Researcher: The target is sigma-70, the bacterial RNA polymerase subunit that recognises promoters. The binder is a 64-residue minibinder.

Target sequence: MEITKKEITLQIKNAKEGSQTAFNILLDFYWSDVYRFQLKRIKNEYEAEDITIETFSKAFDKIKIFNDDYEFGTWLITISKNIQIDKSRKKNASIHSQSSDASDEQVKRIPDDAPTPEDKLITKQNLAELLHFIKQLKPHYQDVINLRYFQEMSYLEISKELKEPLNNVKIRLLRARKLLAEIITQNHRD

Starting binder: MSEEERERLYRRLMAIFFELLLAVLDVKMDFKEAGLGDDGEVKEAIRRAEEALKRLDRAIRKVR

Here is the predicted structure of the unmutated complex.
Amino acid sequence: MEITKKEITLQIKNAKEGSQTAFNILLDFYWSDVYRFQLKRIKNEYEAEDITIETFSKAFDKIKIFNDDYEFGTWLITISKNIQIDKSRKKNASIHSQSSDASDEQVKRIPDDAPTPEDKLITKQNLAELLHFIKQLKPHYQDVINLRYFQEMSYLEISKELKEPLNNVKIRLLRARKLLAEIITQNHRD
Amino acid sequence: MSEEERERLYRRLMAIFFELLLAVLDVKMDFKEAGLGDDGEVKEAIRRAEEALKRLDRAIRKVR
């Protein structure tokens, strides 16, 4: 669906006032612009996706200070550039420092869970169909969906498990659900 | 309606159904985090939402 410039301006106003729905509309509209920009610079899909997620996470936190005289897309690109620069500096510093920190070690957990009682009420067939589509997502989207809906973790628990900011978890889940819907419809856009 | 159009409609409805399913699960977990997971009115509201999803699933399957 095409969104007009006036509609974008309204959604920015509503998002500044705290509307999550308005922010989600902005996220959906600008996602490809930020992602494609970063992908051209980095040439790594996982890193570009992570920077894009973090860009929208920071934009959500800072939207009240966005100056309406500027283009929102340009503001997002600026945020994304700063994030990429910061990640590059931390990566270089880590390379120069001797780091054998075992605190980041994760134990791979085997699938452990029977469906919840709520899953049984909806039907095992629907759950099996959902898992089929979920497995077609990239691994880091599969992981957050599994932690949230199958292991029933709160956003805060997921944030601690993945060692990522709370807003990053929320944005990744939002993106994962949108991509899941596209897979289910077998979107023919290629 | 062609068979291809019918299949496209079915897949679109199925995608919406799963979005609703995940939204109900989000609501349930949010109530639990708020300390309202055992509240009788909350439990009944969730139960009714889940039952409505079951009925919707059956209705969507009639498209095929």

What is the site like?

Modeller: It is mostly helical, with hydrophobic side chains such as Leu130, Tyr149 and Ile184 among charged ones such as Arg148 and Arg177. Residues numbered above 100 are the target's, and the rest are the binder's. Every structure and binding outcome here is computed, not measured.

Researcher: Take Arg11 to Gln with Asp30 to Ser, in helix 1. Arg11 hydrogen-bonds to the Ile184 backbone, and Asp30 forms a salt bridge with Arg148.

Modeller: The pair is predicted to be harmful. Gln11 only grazes the target and Ser30 makes no lasting contact. Losing either charged side chain could be responsible.

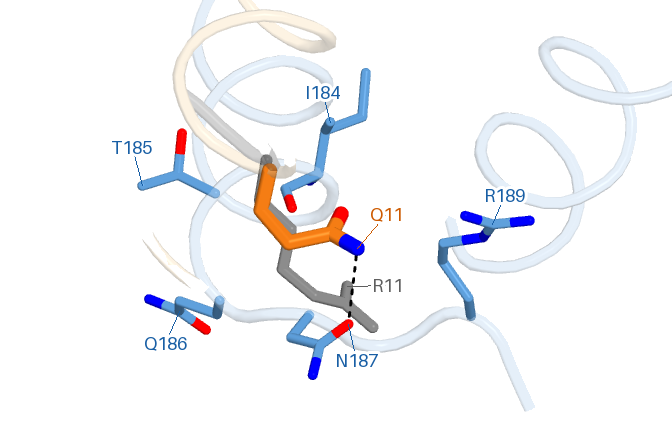
Arg11 to Gln near Ile184, Thr185 and Gln186, with the old side chain gray, the new one orange and target residues blue. Here and below, any dashes link polar atoms that lie close in one sampled model; the description keeps to bonds found in a majority of the models.

Researcher: What about Ala23 to Thr and Met29 to Leu, in the same helix? Ala23 brushes Arg177, while Met29 lies against Arg148, Tyr149 and Glu152.

Modeller: These changes are predicted to be helpful, and the candidate becomes the current lead. Thr23 hydrogen-bonds to Arg177, which alanine's methyl cannot do, and Leu29 still meets Arg148 and Glu152. The added bond may explain the gain, though neither change is isolated.

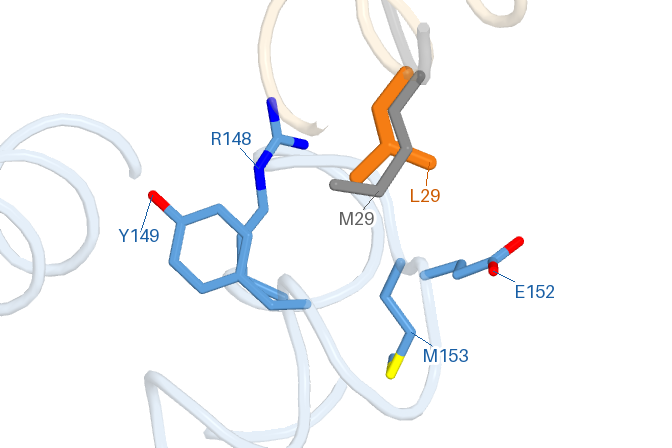
Met29 to Leu beside Arg148, Tyr149 and Glu152.

Researcher: Now Ala15 to Ser, with Glu50 to Lys and Asp57 to Asn in helix 2. Ala15 touches Ile184, Glu50 rests on Leu121, and Asp57 hydrogen-bonds to Asn126.

Modeller: Together they are predicted to be harmful. Ser15 gains a bond to the Ala181 backbone, but Lys50 leaves the target and Asn57 scarcely reaches Asn126. Those losses may outweigh the new bond.

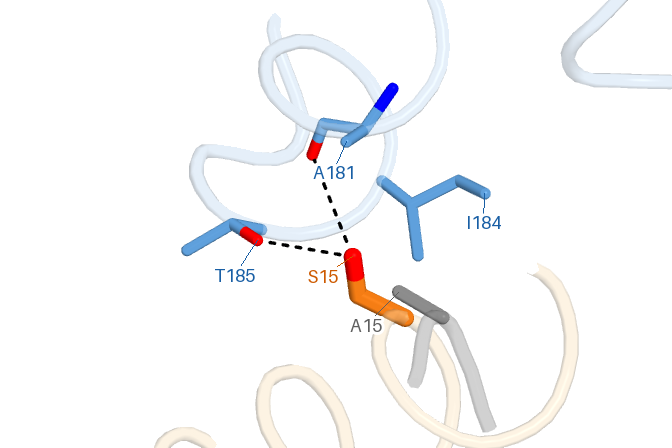
Ala15 to Ser beside Ala181 and Ile184.

Researcher: And Glu19 to Asp with Leu22 to Phe, in helix 1? Glu19 makes a salt bridge to Arg177, and Leu22 sits against Tyr149 and Arg177.

Modeller: This candidate is predicted to be helpful and takes over as the current lead. Asp19 preserves the salt bridge, while Phe22 also reaches Leu130 and Leu180. The larger ring probably fills hydrophobic space, though Asp19 may contribute.

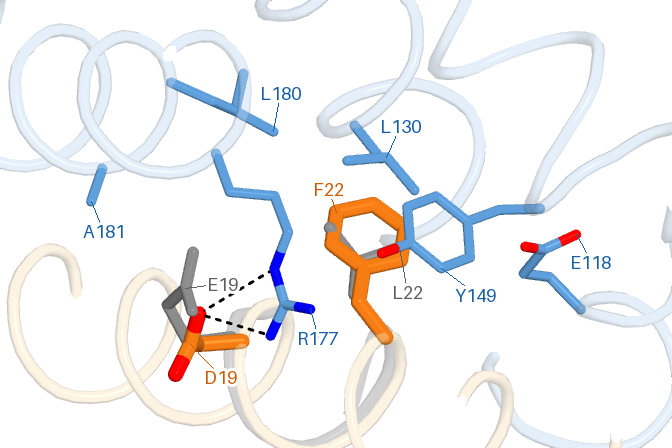
Leu22 to Phe and Glu19 to Asp among Leu130, Tyr149, Arg177 and Leu180.

Researcher: Consider Phe18 to Lys and Arg61 to Thr. Phe18, in helix 1, contacts Asn126, Leu130 and Ile184. Arg61, in helix 2, hydrogen-bonds to Gln125 and Asn126.

Modeller: That is predicted to be very harmful. Lys18 still meets Leu130 and Ile184, but a charge probably suits those nonpolar neighbours poorly. The short Thr61 also loses both bonds.

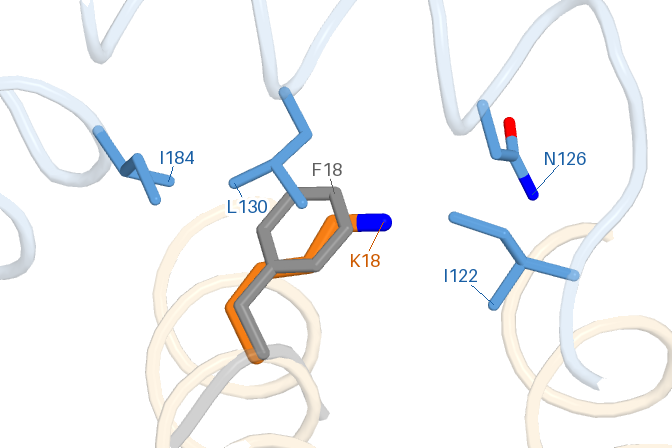
Phe18 to Lys near Asn126, Leu130 and Ile184.

Researcher: How do Phe17 to Arg and Glu50 to Val fare? The old residues lean on Ile122 and Leu121, respectively.

Modeller: They are predicted to be harmless, with no real gain, so the current lead stays. Arg17 hardly touches the target, and Val50 keeps the Leu121 contact. The ring at 17 seems dispensable.

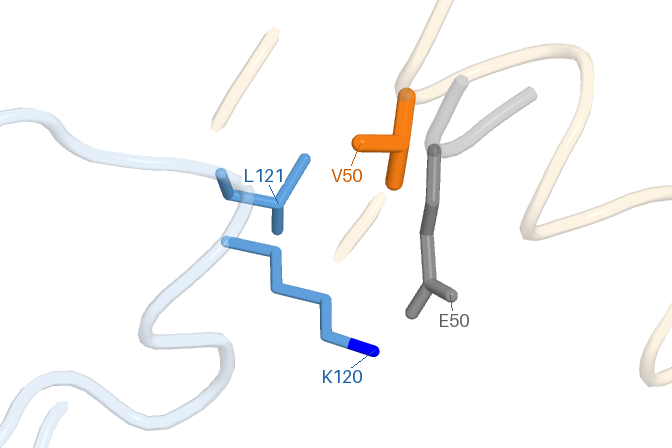
Glu50 to Val beside Lys120 and Leu121.

Researcher: Take Phe18 to Leu with Leu25 to Ala. Phe18 spans Asn126, Leu130 and Ile184, and Leu25, further along helix 1, meets Tyr149.

Modeller: Shrinking both is predicted to be harmful. Ala25 still touches Tyr149, but Leu18 loses Asn126 and Phe22 loses Leu130. Smaller side chains likely leave the hydrophobic patch less well filled.

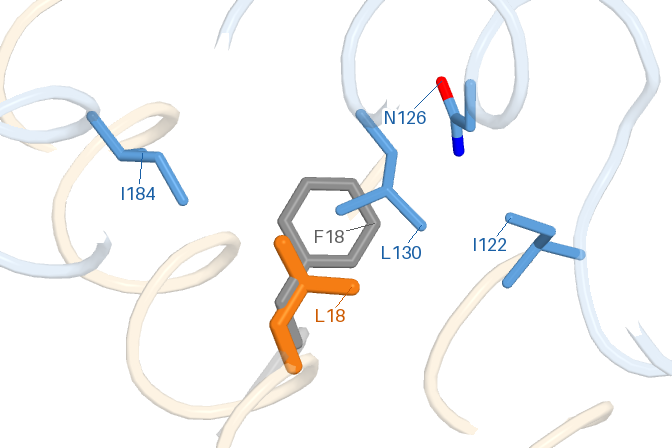
Phe18 to Leu among Ile122, Asn126, Leu130 and Ile184.

Researcher: What of Arg11 to Glu and Asp57 to Leu? Here Arg11 bonds to the Ile184 backbone and touches His188. Asp57 bonds to Asn126 and the Thr123 backbone.

Modeller: The combination is predicted to be harmful. Glu11 bonds to Gln186 instead, and Leu57 has no polar group to replace aspartate's bonds. Extra packing on Leu121 apparently fails to compensate.

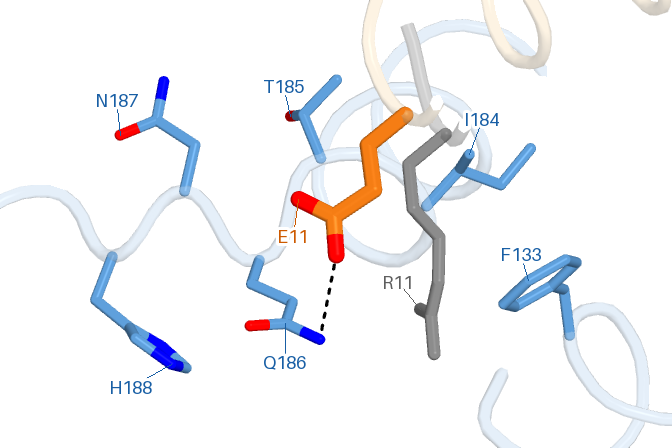
Arg11 to Glu near Ile184, Gln186 and His188.

Researcher: Suppose we combine Leu21 to Tyr, Asp26 to Trp and Leu29 to Trp, all in helix 1. Leu21 touches Leu121, and Leu29 touches Arg148 and Glu152. Asp26 pairs with Arg148 and Arg177 and hydrogen-bonds to Tyr149.

Modeller: This is predicted to be severely harmful, and no reliable binding arrangement emerges, so the new contacts are unknown. Removing the acid between two arginines is a plausible cause, as is crowding by three bulky side chains.

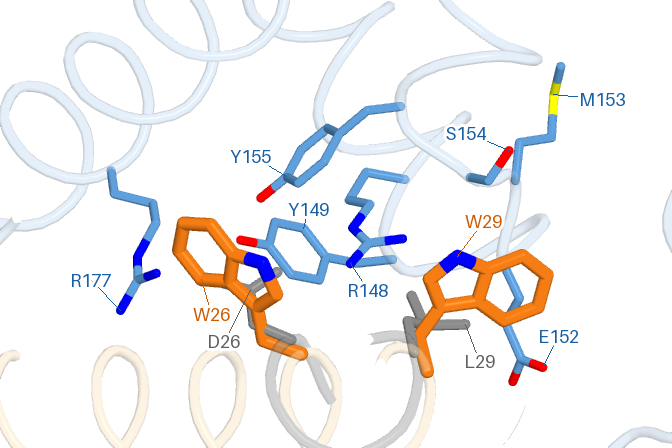
Asp26 to Trp and Leu29 to Trp, with Arg148, Tyr149, Glu152 and Arg177.

Researcher: And Arg11 to Lys, Glu50 to Met and Lys54 to Gln? Arg11 contacts Ile184 and His188, while the two helix 2 residues rest on Leu121.

Modeller: These are predicted to be harmless but no better, and are not kept. All three touch the target faintly at most, while Met14 gains packing and Lys28 pairs with Glu152. Since the Gln11 and Glu11 candidates fare worse, positive charge may matter more there than the backbone bond.

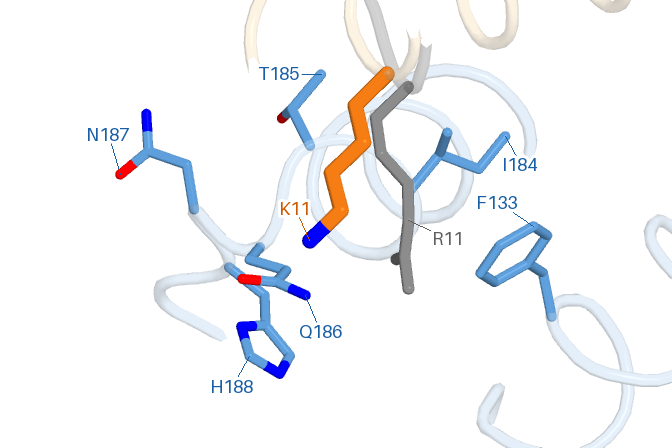
Arg11 to Lys near Ile184, Thr185 and Gln186.

Researcher: What about Thr23 to Ala with Asp57 to Leu? Thr23 hydrogen-bonds to Arg177, and Asp57 to Thr123 and Asn126.

Modeller: That pairing is predicted to be strongly harmful. Ala23 only skims Arg177, and Leu57 merely rests against Asn126. Losing hydrogen bonds on both helices likely accounts for the drop.

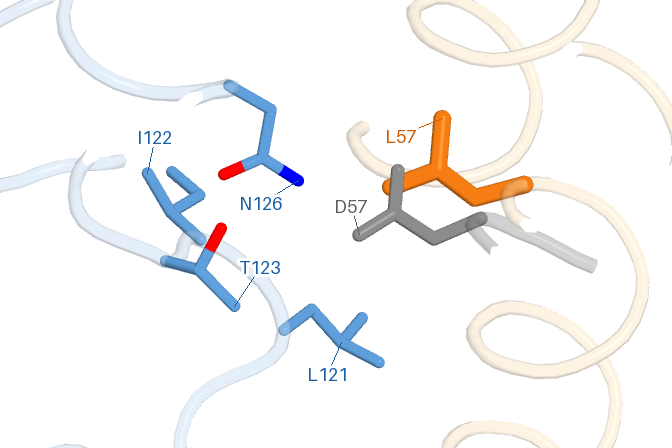
Asp57 to Leu beside Thr123 and Asn126.

Researcher: Now Tyr10 to Val and Phe18 to Leu. Tyr10, early in helix 1, hydrogen-bonds to Glu129, and Phe18 covers Asn126, Leu130 and Ile184.

Modeller: The changes are predicted to be harmful. Val10 has no stable contact, and Leu18 keeps only Leu130. Phe22 again loses Leu130, suggesting that the ring at 18 helps seat its neighbour.

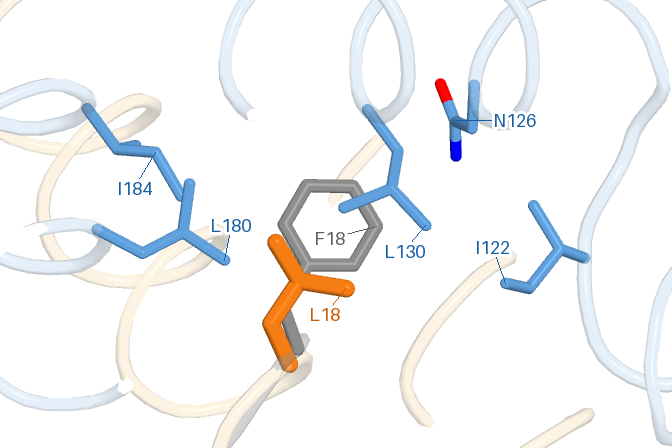
Phe18 to Leu near Asn126, Leu130, Leu180 and Ile184.

Researcher: How about Thr23 to Tyr, Glu50 to Tyr and Asp57 to His? Thr23 bonds to Arg177, Glu50 touches Leu121, and Asp57 bonds to Thr123 and Asn126.

Modeller: This set is predicted to be harmful. The rings lie against Arg177, Leu121 and Asn126, respectively, but the hydrogen bonds vanish. Packing seems a poor substitute for them.

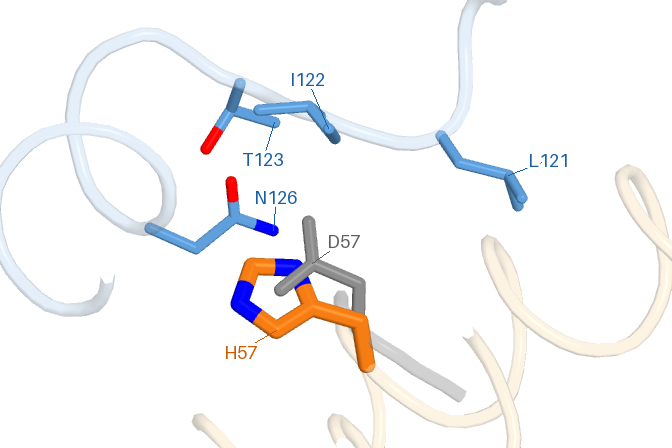
Asp57 to His beside Thr123 and Asn126.

Researcher: Take Ala15 to Leu and Asp57 to Glu. Ala15 nestles against Ala181 and Ile184, and Asp57 bonds to Thr123 and Asn126.

Modeller: The candidate is predicted to be very harmful. Yet Leu15 adds Thr185, and Glu57 keeps the bonds and gains more, so the contacts don't explain it. Longer side chains may strain a close fit.

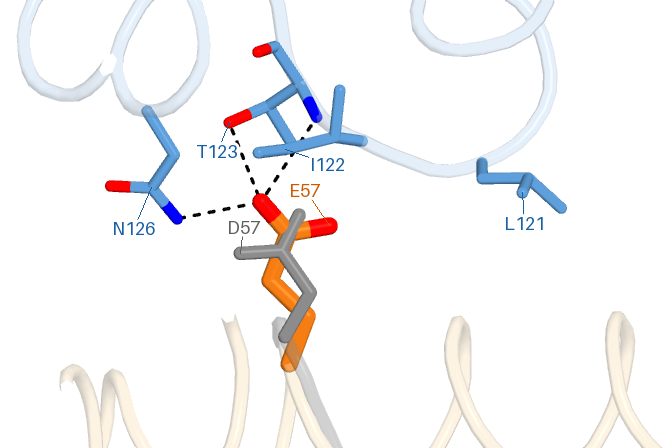
Asp57 to Glu among Ile122, Thr123 and Asn126.

Researcher: And Phe17 to Ser, Lys32 to Arg and Glu33 to Asp, along helix 1? Phe17 touches Ile122, Lys32 has no regular partner, and Glu33 grazes Ser154.

Modeller: The trio is predicted to be helpful and becomes the current lead. Arg32 hydrogen-bonds to the Glu152 backbone, while Asp33 stays marginal. Ser17 leaves the interface, and Phe18 and Leu21 now meet Ile122. Either the new bond or the repacking could be responsible.

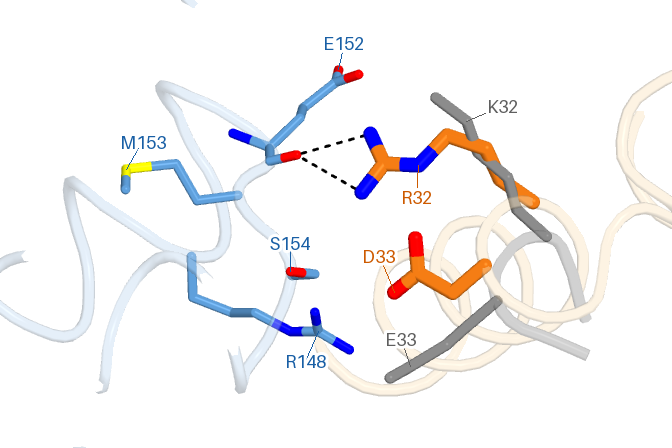
Lys32 to Arg and Glu33 to Asp near Arg148, Glu152 and Ser154.

Researcher: Which design is best overall?

Modeller: That one, which carries Ser17, Asp19, Phe22, Thr23, Leu29, Arg32 and Asp33. It is predicted to bind far better than the start, with a confidently modelled interface.

Final binder: MSEEERERLYRRLMAISFDLLFTVLDVKLDFRDAGLGDDGEVKEAIRRAEEALKRLDRAIRKVR

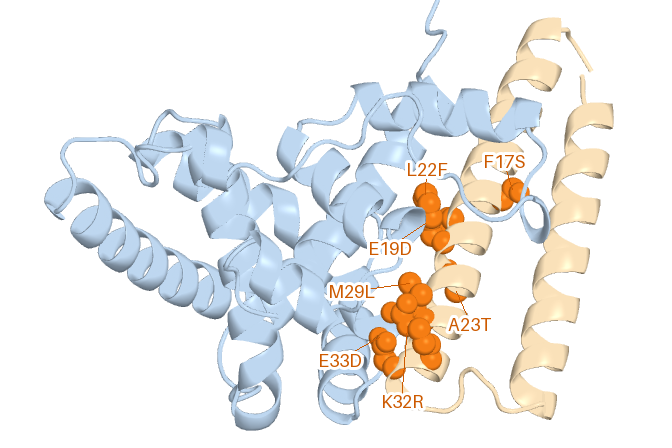
The whole final complex, with the target pale blue, the binder pale orange and side chains that differ from the start as orange spheres.

Researcher: What does this target want from a binder?

Modeller: The predictions favor phenylalanines at binder positions 18 and 22, over Leu130, Leu180 and Ile184, flanked by a small Ala15 and by Leu21 and Leu25. Around Arg148 and Arg177, they favor acids at 19, 26 and 30, with threonine at 23. Helix 2 does best with Asp57 bonding to Thr123 and Asn126. At the edges, a positive residue at 11, Tyr10, Arg32 and Arg61 appear useful, while 17 and 50 seem more forgiving.

Because the changes come in groups, each preference is an inference. On that evidence, avoid shrinking or charging position 18, replacing Asp57, enlarging Ala15, or trading the polar partners of the target's arginines for bulky rings.